Side-chain requirements of a minibinder against Helicobacter phosphoribosylglycinamide formyltransferase

The surface that this 91-residue minibinder covers on Helicobacter phosphoribosylglycinamide formyltransferase is mostly helical, with a strand and a loop at its margins. It consists of a hydrophobic patch bordered by charged side chains. All structures and effects on binding described here are computed, and none has been tested by experiment.

Target sequence: MGQTINVVILASGNGTNMENLVLSLHNKTITQAMRQNGVNLTKNSTTKDKAPLQTSPNAFIINSETIQDSMLAKDPLINVLSIVSDNKDAHALHRAKRLGLPTQIIDSTDKSRQEFDKALLLYLTSLEREYGLNCILLAGFMRILGAEFLERLKHIRILNIHPSFLPLHKGLNGIEKSYADSNDFGGVSVHFVTKELDSGMIILQEKIQKIPNESLEDFTQRVHDVEYRLYPQAFLKAFAQGIHNV

Starting binder sequence: HFNAKPYVDFLFAPADVKSPEYIRRFFESFSKFLESFAKFLPEYERRRAETGDEGNLTEEQRKERRLDEDDLFLYFLLLELYSRRLARIQQ

Predicted complex (target, then binder):
């Protein structure tokens, strides 16, 4: 019996992380997505792992004994229900339509913060009631989700990707601040969303070594390349290992 | 169990609030919503009165109360969105 992991992606801007998540995850079973995104299983959990190094670049290894038993047996299909944007002009909407996905605009420019939160909550709750909703992925989503919104949806996994090595450079301009600081690295972090900005439990993160004399533009592209790999891997880790923000 | 789908679908469809056809459909939808809410609320209050305080609920009764509270929450969210749309129509 097949089951479905239903996901909504929220985006405010260009939509490159949204597009990447769709291409990496949508309409694939959990095991298909794991294989295609370099999430490998090992069966031997007792040896403290003297296994040879993986030859696949950027592979992520999960010990099969940490996977929920039902996940492998059911091997659910990952299904993106909708792409939601708070910005009617977001390029992410055009990308979503070319990918054949449903879109929803909840325009924030004509709403107070509280009005926006309530409209978004109503829409997501309606999807949950009709289809089930297991996960919300923030992908360049620029609105802060309020405490009542988060409390009402606390049973749903909400993930965000942040372009720094958290806890460094929370908030805006994480790439630019990482580039300019005195450390020799930047990074990418995927974490659960809580009411505290950029402070939820880290699911996966990776340091990005700075290159002397590298332009900000080139550094930014390297950050995005890591985001494209890391976000799908973090999603798969969270669901394969049954990780929740408690 | 409240079926919010028809009201959500209406409110999130594109809205031309100056169109007479849209305005007619809006009042039809809002009227049906208000009829649903008017039927729900007395029954909600009756069920709350019959089960009393939370400390004595069985697990089945707790489940039913959570469903009622979720339905009431959706009714109030929808009421707010309909009211805001009405204000836009009246501008």

In the starting model, the binder's first helix places K5 against target E130, V8 against L122, and F12 among Q104, I106, A119 and Y123. Its third helix lays F73, L74, L77, L78 and L81 along the target helix that carries K118, A119, L121 and L122. Binder D71, E80 and R84 form salt bridges with target R129, K118 and E115, respectively. Each mutant is compared with the parent sequence, meaning the best design up to that point.

1. The mutation L to V at position 81 is predicted to be strongly affinity-enhancing. In the binder's third helix, leucine rests on target A119, whereas valine rests on target L122. The shorter side chain keeps the position hydrophobic and may let the helix settle more comfortably against the target. This mutant becomes the parent sequence.

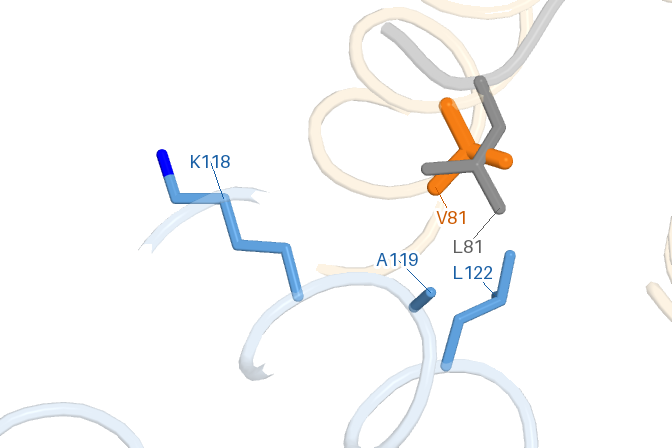
L to V at binder position 81, with the old side chain in gray, the new one in orange, and target K118, A119 and L122 in blue. The close-ups each come from a single predicted structure, whose polar contacts are dashed; a bond that most other predictions lack is treated as absent in the text.

2. With F to Q at position 73, predicted binding deteriorates sharply versus the parent sequence. The phenylalanine, also in the third helix, lies against target L121 and R152, while the mutant cannot be placed reliably on the target. An aromatic ring suits both a leucine and the long side chain of an arginine, and a flexible polar amide probably cannot replace that broad surface. F73 is retained.

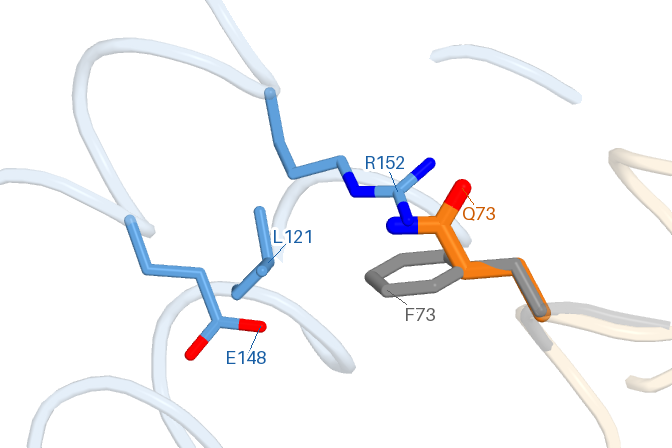
F to Q at binder position 73, superimposed on the parent's pose, with target L121, E148 and R152.

3. For binding to the target, F to L at position 12 is predicted to be highly detrimental. In the parent, this first-helix ring touches target Q104, I106, A119, L122 and Y123, spanning strand and helix. Leucine preserves the backbone hydrogen bond to Q104 but packs only against Y123. Hydrophobicity alone therefore seems insufficient without the reach of the ring, and F12 stays.

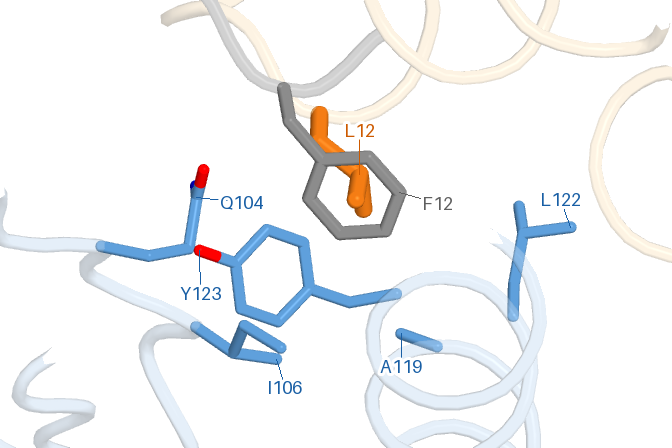
F to L at binder position 12, among target Q104, I106, A119, L122 and Y123.

4. The mutation D to Y at position 71 is computed to be strongly affinity-reducing. The aspartate, in the third helix, forms a salt bridge with target R129. Tyrosine hydrogen-bonds to that arginine and lies against it, but offers no negative charge, and the backbone hydrogen bond between binder F2 and R129 disappears. The charge pair may help hold the arginine where both parts of the binder can engage it. D71 is kept.

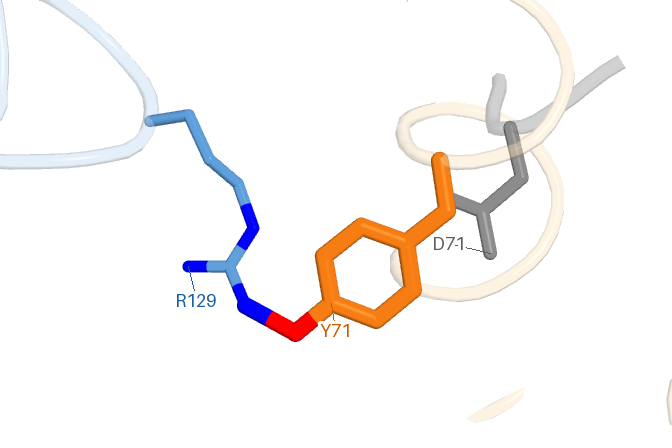
D to Y at binder position 71, beside target R129.

5. With L to S at position 77, modelled binding falls far below that of the parent sequence. The leucine projects from the third helix onto target K118, L121 and L122, and the serine mutant has no dependable bound arrangement. A small polar side chain would probably leave this central nonpolar surface poorly covered. The parent is unchanged.

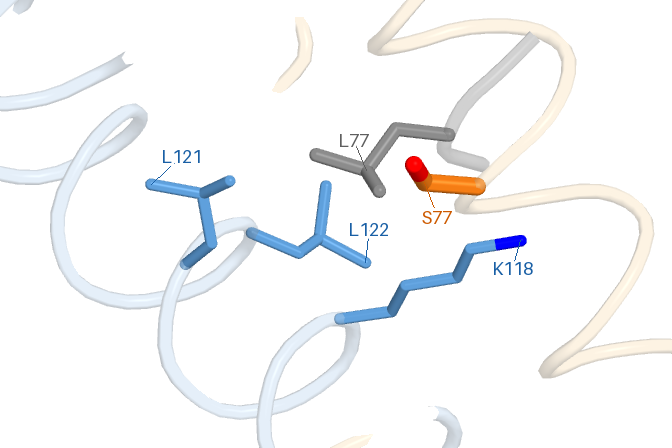
L to S at binder position 77, with target K118, L121 and L122.

6. For binding to the target, L to R at position 77 is expected to be severely detrimental. The model gives no trustworthy placement to compare with the leucine's packing on target K118, L121 and L122. Arginine has ample length, but it would bring a positive charge next to a lysine and onto leucines that cannot solvate it, a plausible source of the loss. L77 remains.

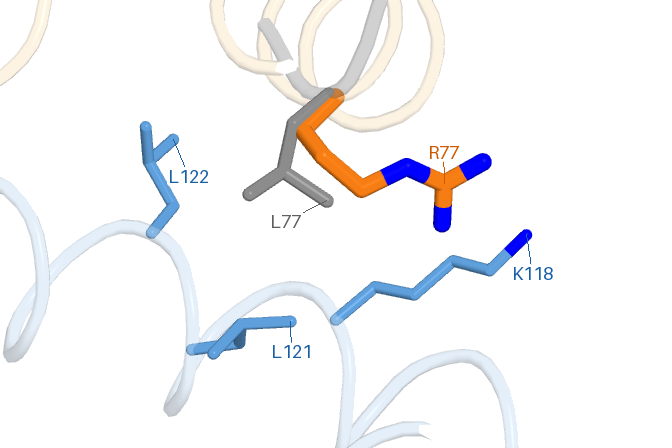
L to R at binder position 77, overlaid on the parent's pose, with target K118, L121 and L122.

7. The mutation V to F at position 8 is predicted to reduce affinity greatly. The valine, in the first helix, sits against target L122 and S126, whereas the mutant's position on the target is uncertain. Since both side chains are hydrophobic, the likely difficulty is shape, with the ring too large for a space that valine fits. The mutation is not carried forward.

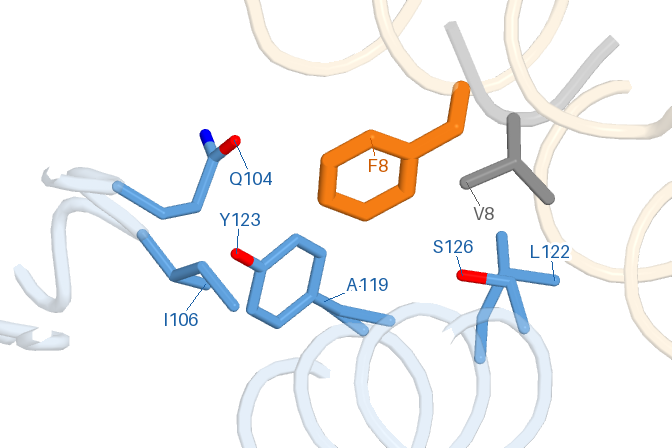
V to F at binder position 8, with target Q104, I106, A119, L122, Y123 and S126.

8. With F to A at position 73, computed binding deteriorates steeply relative to the parent sequence. Alanine removes the ring that covers target L121 and R152, and no well-defined complex emerges. Because alanine adds no polar group, this result and the glutamine mutant together suggest that losing the ring's packing is the main cost. F73 is again retained.

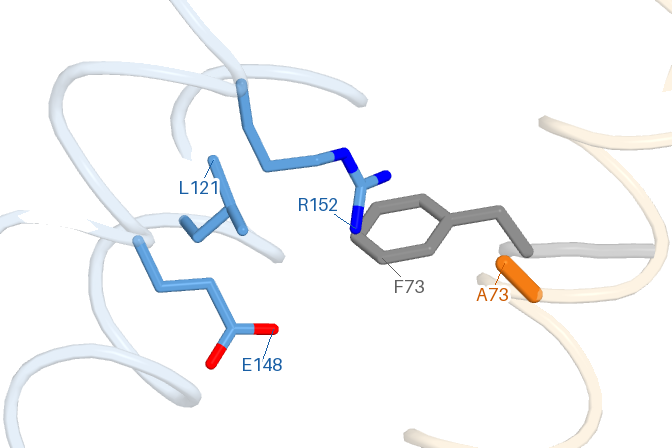
F to A at binder position 73, with target L121, E148 and R152.

9. For binding to the target, K to H at position 5 is predicted to be detrimental. The first-helix lysine lies against target E130 and forms a salt bridge with it. Histidine maintains the contact and makes a hydrogen bond, but it is mostly uncharged at neutral pH, so it probably replaces the ionic attraction only in part. The parent keeps K5.

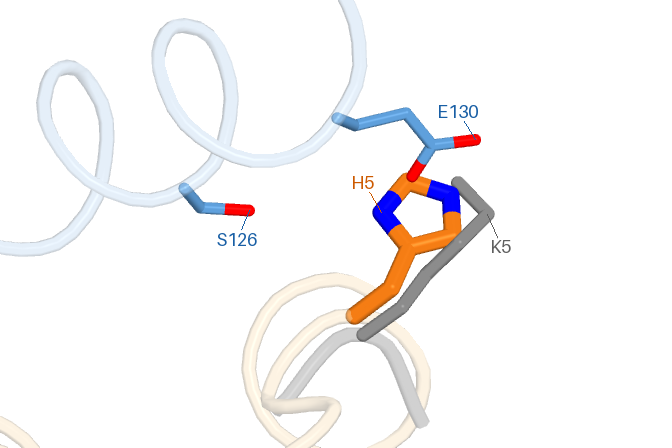
K to H at binder position 5, near target S126 and E130.

10. The mutation L to Y at position 77 is modelled as strongly affinity-reducing. Where leucine fits against target K118, L121 and L122, tyrosine yields no reliable binding geometry. Its rigid ring and hydroxyl may be hard to accommodate. Taken with serine and arginine, it points to a preference for a nonpolar side chain of moderate size, and L77 stays.

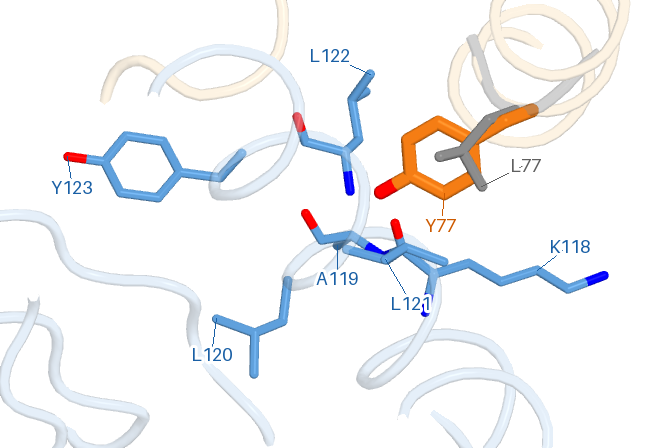
L to Y at binder position 77, superimposed on the parent's pose, with target residues K118 through Y123.

11. With R to S at position 88, predicted binding is much poorer than for the parent sequence. In the parent model, this third-helix arginine lies near target K111, a like charge, while serine makes no consistent contact with the target. Removing a repulsion would ordinarily help, so these contacts do not explain the result. R88 is kept.

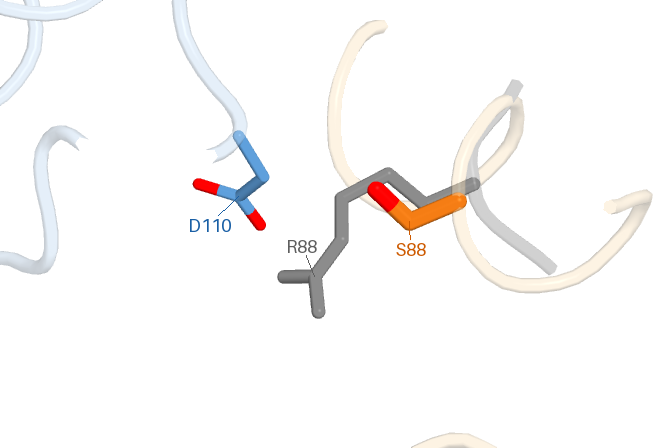
R to S at binder position 88, with target D110.

12. For binding to the target, V to S at position 8 is computed to be very detrimental. The valine's contacts with target L122 and S126 give way to a complex that cannot be modelled with confidence. Serine is probably too small and polar to pack against the leucine. Together with the phenylalanine mutant, this suggests that the position needs to be both compact and hydrophobic. V8 remains.

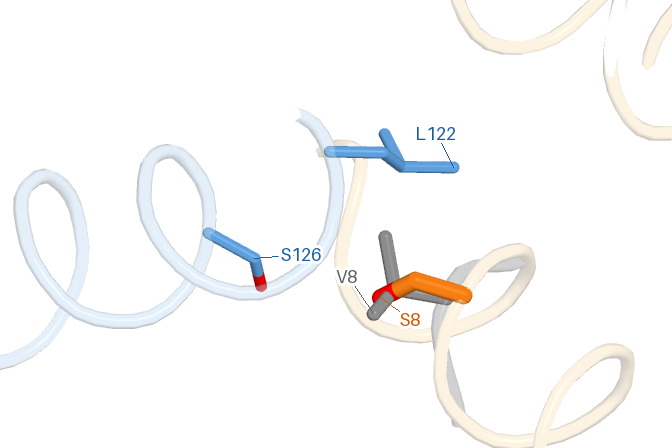
V to S at binder position 8, overlaid on the parent's pose, with target L122 and S126.

13. The mutation R to D at position 84 is predicted to be affinity-enhancing. The arginine, in the third helix, touches target E115 and forms a salt bridge with it. Aspartate still touches E115 but sets one negative charge near another, so the local contacts do not account for the gain. This mutant, carrying both V81 and D84, becomes the parent sequence.

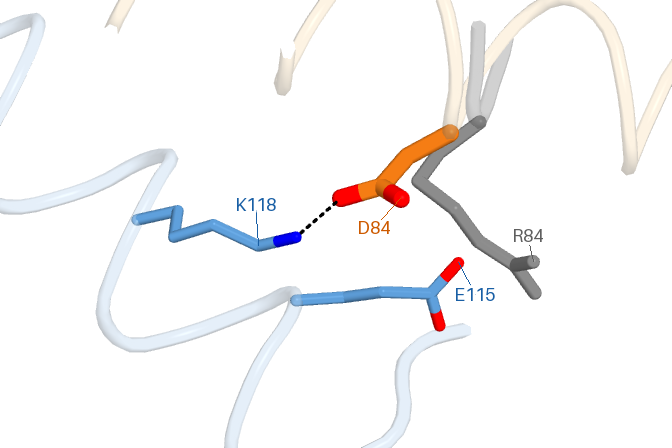
R to D at binder position 84, with target E115 and K118.

14. With D to K at position 70, modelled binding deteriorates versus the parent sequence. The third-helix aspartate only grazes target R129, whereas lysine packs against it and forms a salt bridge with target E128. Binder L74 also gains contact with target T125 and S126. However, binder F2 loses its backbone hydrogen bond to R129, and binder K5 loses both its packing and its salt bridge with target E130. These losses appear to outweigh the gains, and D70 is retained.

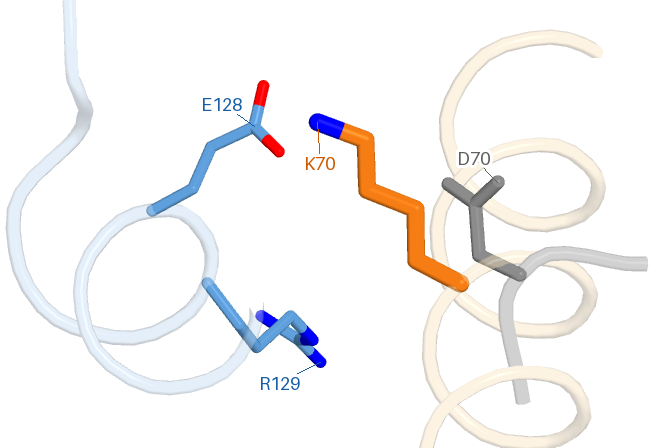
D to K at binder position 70, beside target E128 and R129.

15. For binding to the target, V to L at position 81 is predicted to be strongly detrimental. This restores the starting residue, now alongside D84. Valine touches only target L122, while leucine reaches K118, A119 and L122. Elsewhere, binder L74 gains contact with target T125, and binder D84 loses contact with target E115. The wider contacts do not themselves explain the loss, although the extra bulk may shift the helix unfavorably. Valine is preferred with either residue tested at position 84, and it stays.

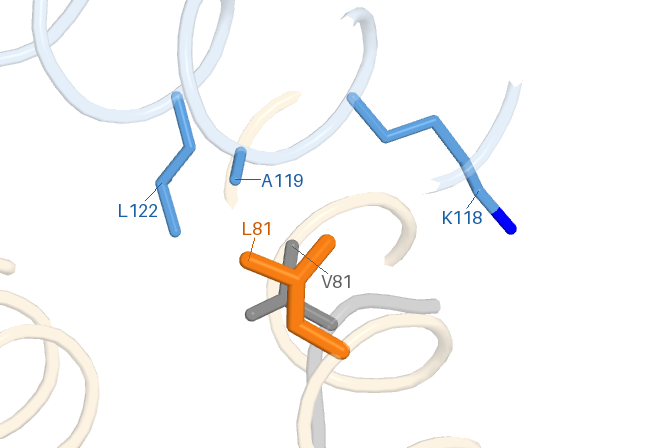
V to L at binder position 81, with target K118, A119 and L122.

The best design of the series combines L to V at position 81 with R to D at position 84. It is predicted to bind far better than the starting sequence, and its interface is modelled with confidence.

Final binder sequence: HFNAKPYVDFLFAPADVKSPEYIRRFFESFSKFLESFAKFLPEYERRRAETGDEGNLTEEQRKERRLDEDDLFLYFLLLEVYSDRLARIQQ

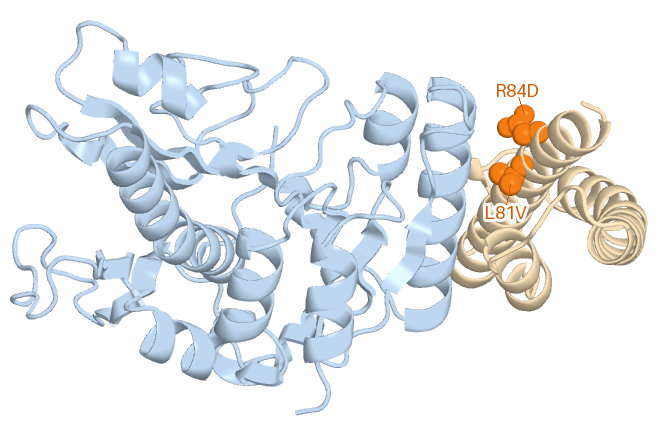
The whole final complex, with the target in pale blue, the binder in pale orange, and the side chains that differ from the start, V81 and D84, as orange spheres.

Against this target, the predictions favor a hydrophobic core of closely matched side chains around target L121 and L122. They favor aromatic rings at binder position 12, between the target's strand and helix, and at position 73, against target L121 and R152. Leucine is preferred at binder position 77, and the more compact valine at positions 8 and 81. They argue against removing either ring, placing polar or charged groups in this core, or adding bulk at positions 8, 77 and 81.

At the rim, the predictions favor a positive side chain at binder position 5 facing target E130 and a negative one at position 71 facing target R129, with the backbone hydrogen bond from binder F2 to R129 left intact. They also favor arginine at binder position 88, which forms a salt bridge with target D110 in the final model. Charge pairing alone is an incomplete guide, however, since aspartate is preferred at binder positions 70 and 84 over basic residues that form salt bridges there. An added contact is best judged by what happens to the whole modelled interface.